How do you grip a surface where aromatic rings sit beside acidic side chains and exposed loop backbone? That is the problem at this site on a bacterial peptidyl-prolyl cis-trans isomerase: a nanobody has to cover nonpolar surface without stranding polar groups. Nothing here is measured; structures and binding effects alike are model predictions.

Target: MTIDAGKQYTATIETEKGNMVVELFAKDVPKTVNNFVFLAREGFYDGSTFHRVIPGFMAQGGDPTGTGMGNAGYRFDDEFTEHKHEAGTLSMANSGPNTNSAQFFITFTPQHGLDNKHSVFGQLIEGMDVLESLTPRDPSKNPQFTGDKILRVTIEEK

Starting nanobody: QVQLVESGGALVQPGGSLRLSCAASGFISGFIHARWYRQAPGKEREWVAGINYGNNFTSYEDSVKGRFTISRDDARNTVYLQMNSLKPEDTAVYYCAKAMIIAEGEAETYWGQGTQVTVSS

Structure prediction before any mutation:
Amino acid sequence: MTIDAGKQYTATIETEKGNMVVELFAKDVPKTVNNFVFLAREGFYDGSTFHRVIPGFMAQGGDPTGTGMGNAGYRFDDEFTEHKHEAGTLSMANSGPNTNSAQFFITFTPQHGLDNKHSVFGQLIEGMDVLESLTPRDPSKNPQFTGDKILRVTIEEK
Amino acid sequence: QVQLVESGGALVQPGGSLRLSCAASGFISGFIHARWYRQAPGKEREWVAGINYGNNFTSYEDSVKGRFTISRDDARNTVYLQMNSLKPEDTAVYYCAKAMIIAEGEAETYWGQGTQVTVSS
Repeated sequence: MTIDAGKQYTATIETEKGNMVVELFAKDVPKTVNNFVFLAREGFYDGSTFHRVIPGFMAQGGDPTGTGMGNAGYRFDDEFTEHKHEAGTLSMANSGPNTNSAQFFITFTPQHGLDNKHSVFGQLIEGMDVLESLTPRDPSKNPQFTGDKILRVTIEEK
Repeated sequence: QVQLVESGGALVQPGGSLRLSCAASGFISGFIHARWYRQAPGKEREWVAGINYGNNFTSYEDSVKGRFTISRDDARNTVYLQMNSLKPEDTAVYYCAKAMIIAEGEAETYWGQGTQVTVSS
């Protein structure tokens, strides 16, 4: 584990549409936050896209391939806490129990149907306007354009 | 065992060009990125350019944008740095680094030994 759970962590997600700043719940959700910080610091997310953006639901990213099938080459267990899916919640995408890897989403609106099914690990604190500006993109409709690009994710530790 | 070897460093006049190479030896698959760094005498090592293998996304430090280009040749397991319009401030030892994720929360970074670039009249 490369983070110090006693410190405050924020991430700046730099996109072509502007910056989003998220608070990471390092104390409450240490394994999931550590994974995100690790991948961000390694540049894993650089040049990736918000490949699935469903208005009124969430914006999903964190797959360097842009296909929805990409991962970090490993899986890890869920971390369910008292943090719920509110508006602007940062949470892990998965393909069932204990299948977390690299992909994440940010909710547009409260999504309590996802509580205790996806590991909530952060909250948007700046850039809701940027989130709302992301281009809608539904992969099931075979879009002929790429999602908005994440240029990099930078981590601040205090 | 993985070994990175940089080459192509030379003495060049201002405005000149050089192409650096970073060849990896040993069987290696699964690199997530390659990056170039440089270190001038008495300075800290600084990041210069990077390429991500998952999407070929390239990025550059501001002072080299438009002048330097990172690229890769997978058949030769080699990464290049094309440096154009060289300036005296580009004088440094240039290092390449390649990284792979080896486990949950763990990456291994391989470094070359460096190649000297000198820009002077």

Numbering is sequential along each chain, not an antibody scheme. Each mutant is built on the best nanobody so far, called the reference.

## Mutant 1: I101G+E106L

In CDR3, I101 rests against target F38, F44 and Y74, while E106 grazes F38. Predicted affinity sinks far below the reference, and no reliable pose emerges. Stripping the isoleucine from the aromatic patch is the likely cause, though neither substitution is isolated.

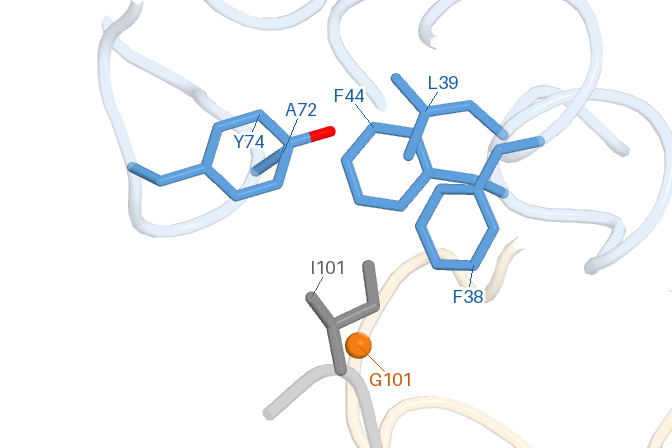
I101G overlaid on the reference pose, with the old side chain gray, the new orange, and target residues including F38, F44 and Y74 blue. In every panel, a dashed line is a polar contact in that particular model; the text follows the consensus of the predictions, so the two can differ.

## Mutant 2: N55H+I101L

N55 in CDR2 hydrogen-bonds to the backbone of target D46 and G47; I101 covers the aromatic patch. The computed change in binding is a large decrease, with no dependable pose. Both replacements keep some of the original chemistry, so shape may matter.

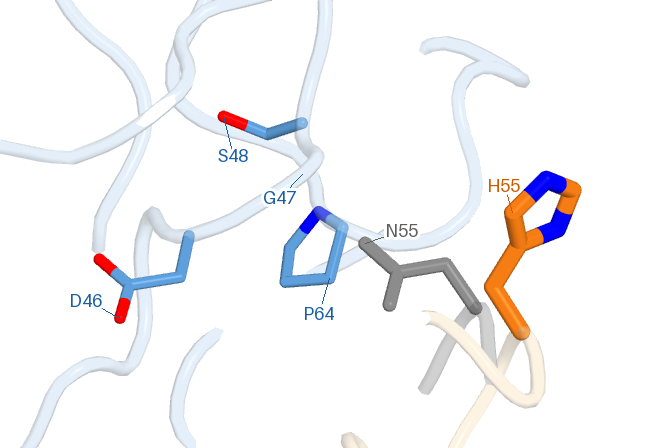
N55H overlaid on the reference pose near target D46, G47 and P64.

## Mutant 3: H33R+T109D

H33 in CDR1 bonds to the backbone of target E42; T109 has no lasting contact. Carrying both substitutions, the nanobody is predicted to bind far more weakly. Its placement is uncertain, so contacts cannot assign blame.

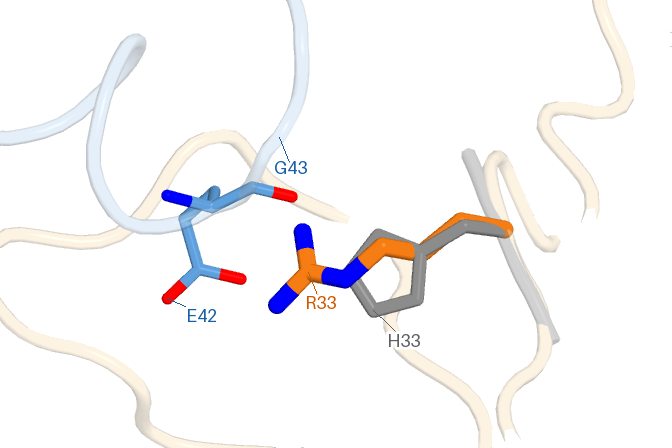
H33R overlaid on the reference pose beside target E42 and G43.

## Mutant 4: G54L

G54 in CDR2 only brushes target P64 and T65. Modelled affinity rises far above the reference. Leucine lies against target F44 and P64, while binder H33 and N52 gain hydrogen bonds to target E42 and the F44 backbone, respectively. It plausibly fills a nonpolar gap and steadies its neighbours. This becomes the reference.

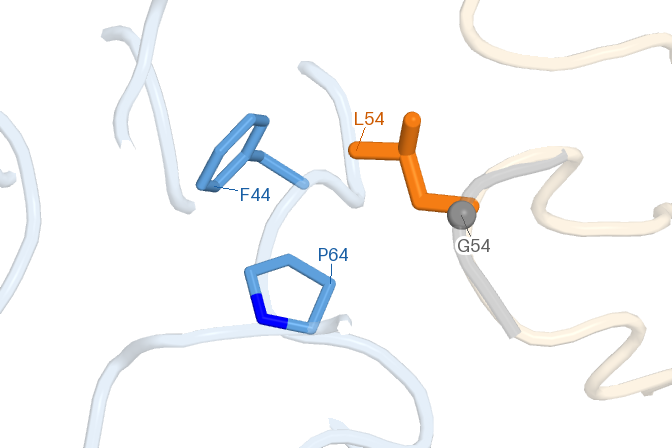
G54L beside target F44 and P64.

## Mutant 5: A103V+A107S

In CDR3, A103 skims target Y74, and A107 sits against F38 and E42. The prediction is a decrease in binding. V103 remains peripheral, while S107 keeps F38 and hydrogen-bonds to E42. That bond may not repay the cost of taking a hydroxyl out of water.

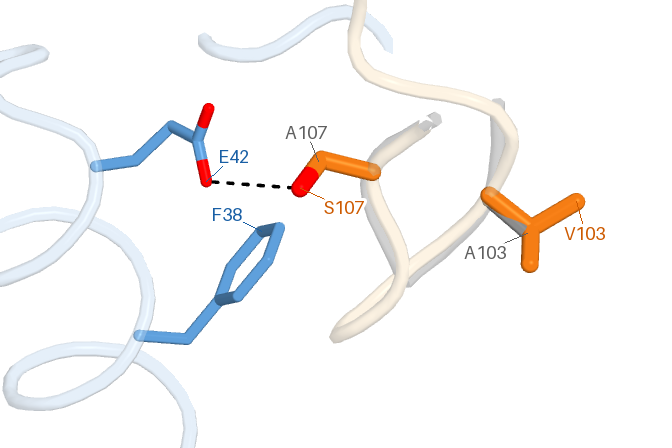
A107S and A103V with target F38 and E42.

## Mutant 6: H33E

H33 now bonds to target E42, including its backbone. With glutamate here, the nanobody is expected to be a much weaker binder. No convincing pose appears, plausibly because the neighbouring carboxylates repel.

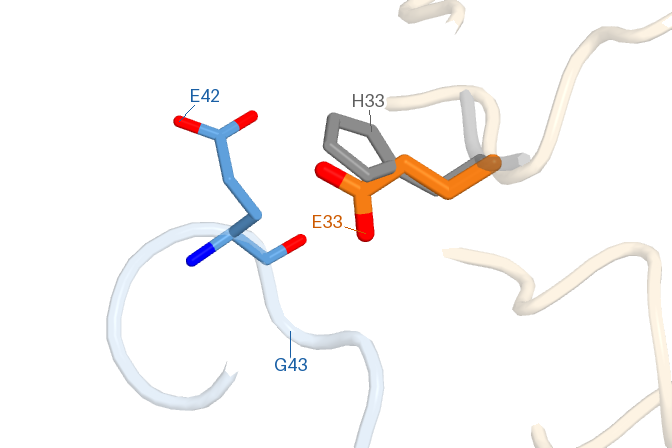
H33E beside target E42 and G43.

## Mutant 7: I28V+M100R

Neither I28 in CDR1 nor M100 in CDR3 consistently touches the target. Predicted affinity climbs above the reference. The new residues make no steady contact either, leaving the gain unexplained. Both are carried forward.

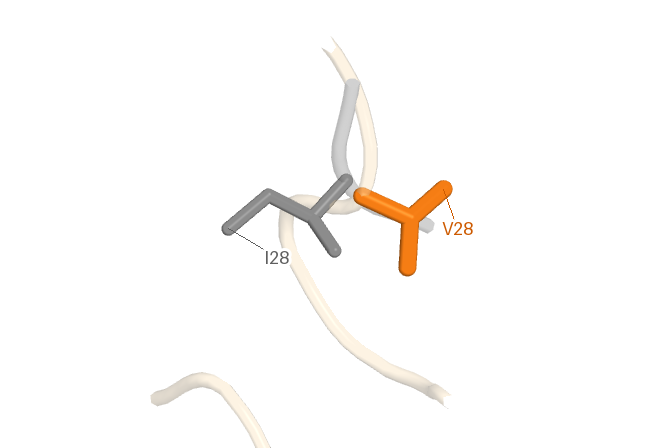
I28V, with no target residue near enough to draw.

## Mutant 8: R35N+N55L

R35 in CDR1 bonds to target backbone at E42, and N55 at D46, G47 and now P64. The computed effect is a steep drop in binding, without a settled pose. Asparagine may be too short to replace arginine, and leucine's side chain cannot hydrogen-bond.

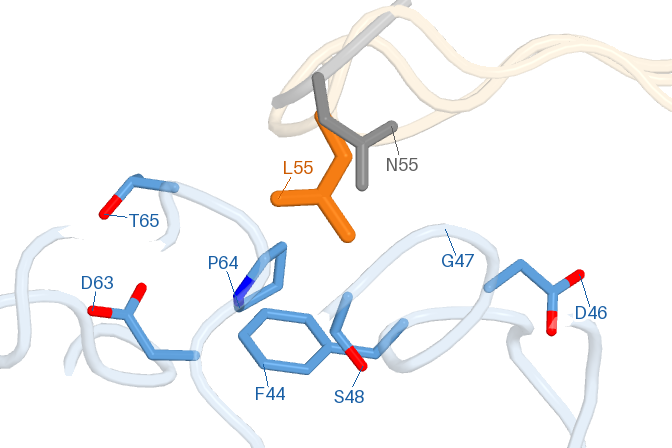
N55L overlaid on the reference pose near target D46, G47 and P64.

## Mutant 9: N52F+N55G

N52 bonds to target backbone at G43, F44 and D46, on the same loop N55 holds. This mutant is predicted to bind far more weakly, and cannot be placed reliably. Losing both amides, or crowding from the ring, could be responsible.

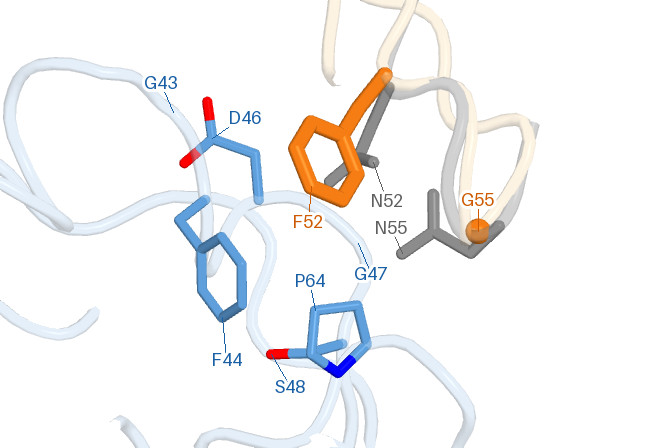
N52F and N55G with target G43, F44, D46 and G47.

## Mutant 10: H33W+E104P

H33 holds target E42; E104 in CDR3 forms a salt bridge with target K31 and leans on Y74 and F76. Modelled affinity falls below the reference. W33 still bonds to E42, but P104 retains only Y74, suggesting that proline's short reach or rigidity contributes.

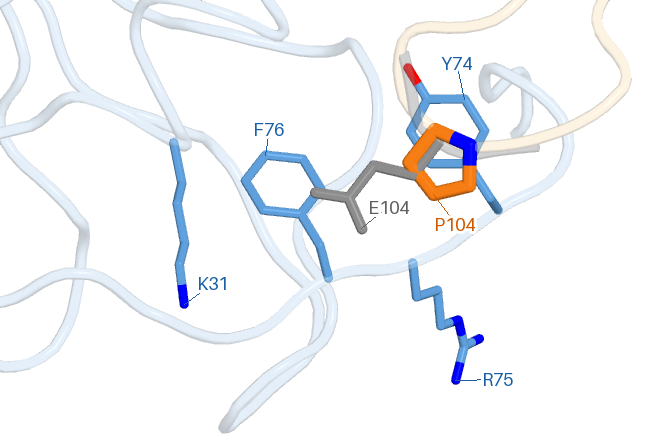
E104P near target K31, Y74 and F76.

## Mutant 11: R35Y+A107W

R35 bonds to the target's E42 backbone, and A107 nestles against F38 and E42. The predicted result is a large loss of binding, with no trustworthy pose. Tryptophan may overfill alanine's space, and tyrosine may miss arginine's bond.

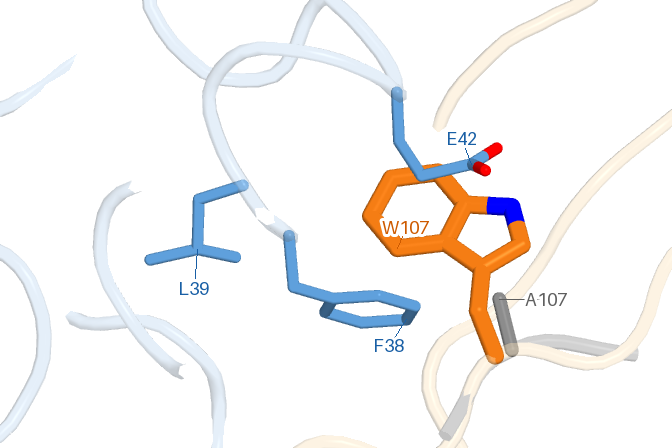
A107W with target F38, L39 and E42.

## Mutant 12: R35Q+I101F

R35 reaches the target's E42 backbone, while I101 meets its aromatic patch. Carrying this pair, the nanobody is computed to bind much more weakly. The pose is unresolved; shorter reach at 35 and extra bulk at 101 are both suspects.

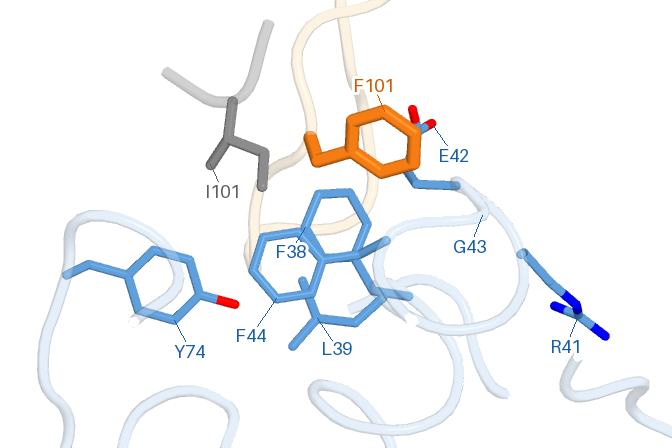
I101F overlaid on the reference pose among target F38, F44 and Y74.

## Mutant 13: H33W+N55P

H33 engages target E42, and N55 the backbone of D46, G47 and P64. Predicted affinity drops below the reference. W33 keeps only its backbone bond. P55 touches target G47, S48 and P64 without hydrogen bonds, and binder N52 and L54 lose target F44, suggesting a loosened CDR2.

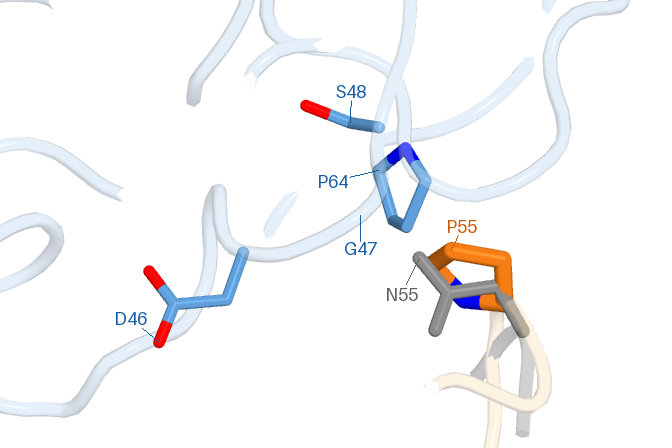
N55P beside target D46, G47, S48 and P64.

## Mutant 14: F57R+E104M

F57 in CDR2 covers target D46, G47, K149 and L151; E104 meets K31, Y74 and F76. The modelled change is a sharp decrease in binding. M104 keeps its neighbours without the salt bridge, whereas R57 keeps only G47, so lost aromatic packing is the likelier cause.

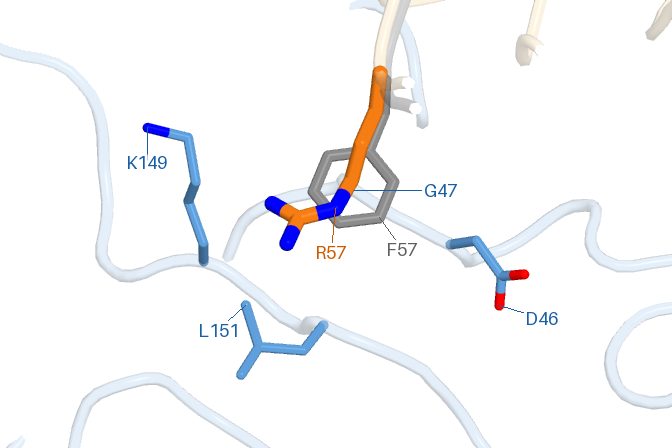
F57R with target D46, G47, K149 and L151.

## Mutant 15: T58P+E104I

T58 in CDR2 has no steady partner; E104 pairs with target K31 beside Y74 and F76. The mutant is predicted to bind about as well as the reference, which stays. P58 makes no lasting contact, and I104 keeps the aromatic ones, suggesting the salt bridge is dispensable.

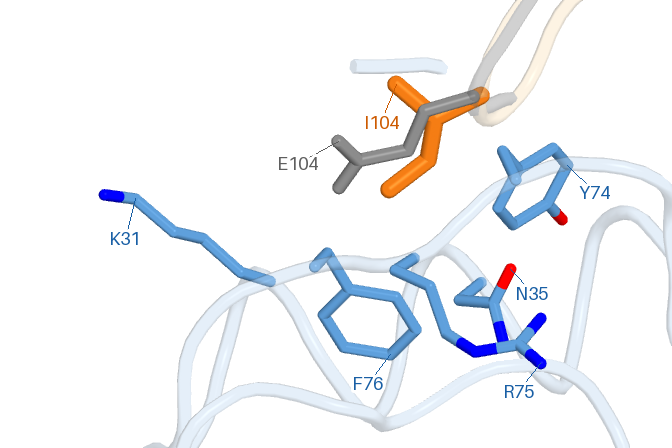
E104I near target K31, Y74 and F76.

## Mutant 16: G105V+A107M

G105 in CDR3 grazes target F38 and Y74; A107 abuts F38 and E42. Computed affinity ends up far below the reference. V105 meets target N35 and F38, and M107 keeps alanine's partners, but binder E104 loses target F76. Added bulk may displace the loop.

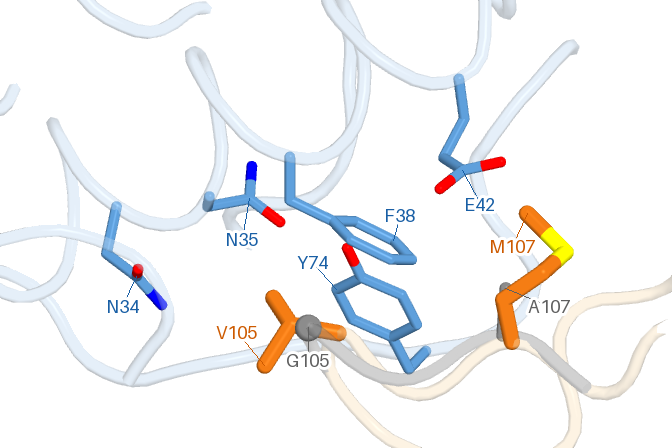
G105V and A107M with target N35, F38 and E42.

## Mutant 17: N52V+E104Y

N52 bonds to target backbone at G43, F44 and D46; E104 contacts K31, Y74 and F76. The prediction is an increase in binding. Y104 lies against target N35, Y74 and F76 and hydrogen-bonds to N34 and the K31 backbone. V52 simply rests on target D46, while binder H33 loses a bond and L54 trades target F44 for T65. Tyrosine's fit may outweigh those losses, though it is not tested alone. This becomes the reference.

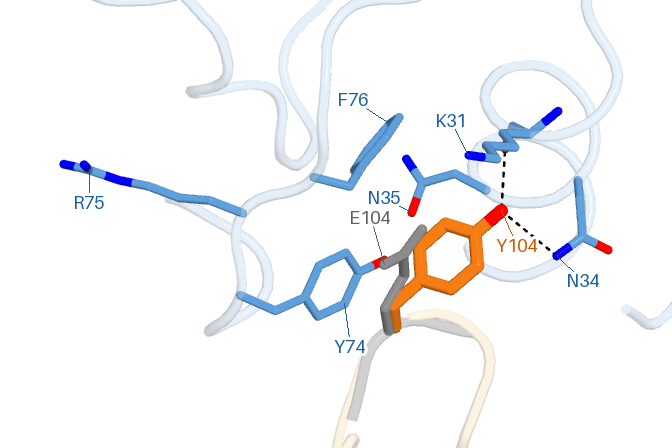
E104Y among target K31, N34, N35, Y74 and F76.

## Mutant 18: H33R

H33 now holds only the backbone of target E42. With arginine, predicted binding is about unchanged, so the reference stays. R33 adds a salt bridge to E42, perhaps offset by desolvation. Mutant 3's loss may therefore reflect T109D or the earlier background.

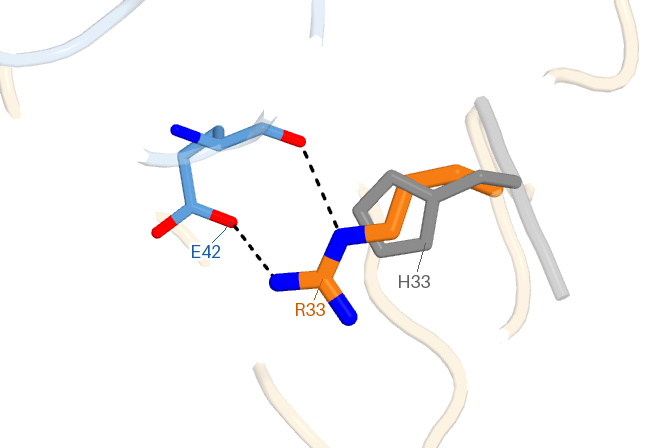
H33R beside target E42.

## What the target wants

The best design carries I28V+N52V+G54L+M100R+E104Y, has a confidently modelled interface, and is predicted to bind far better than the start.

Final nanobody: QVQLVESGGALVQPGGSLRLSCAASGFVSGFIHARWYRQAPGKEREWVAGIVYLNNFTSYEDSVKGRFTISRDDARNTVYLQMNSLKPEDTAVYYCAKARIIAYGEAETYWGQGTQVTVSS

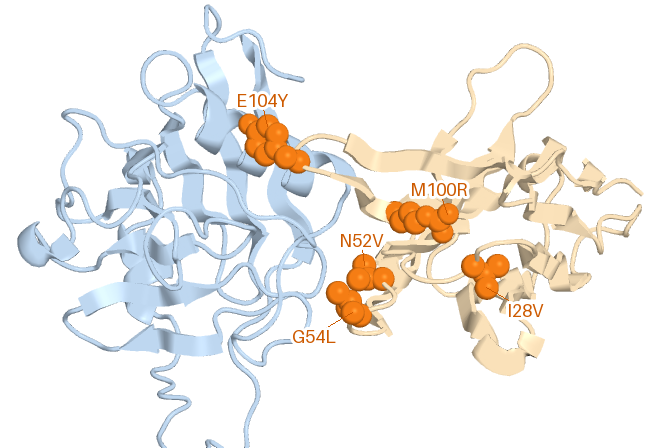
The final complex, with the target pale blue, the binder pale orange and side chains that differ from the start as orange spheres.

The predictions favor well-fitted nonpolar side chains: binder I101 on target F38, F44 and Y74, L54 by target P64, and F57 across target G47, K149 and L151. Position 104 seems to need a side chain that reaches target Y74 and F76 more than it needs charge, and tyrosine offers hydrogen bonds as well.

They also favor keeping binder R35 and N55 bonded to target backbone, histidine or arginine at 33, and small residues at 105 and 107. Avoid an acid facing target E42, bulk crowded against F38, and reshaping binder I101. Most of these preferences come from paired substitutions, so they are less certain than those at 33 and 54.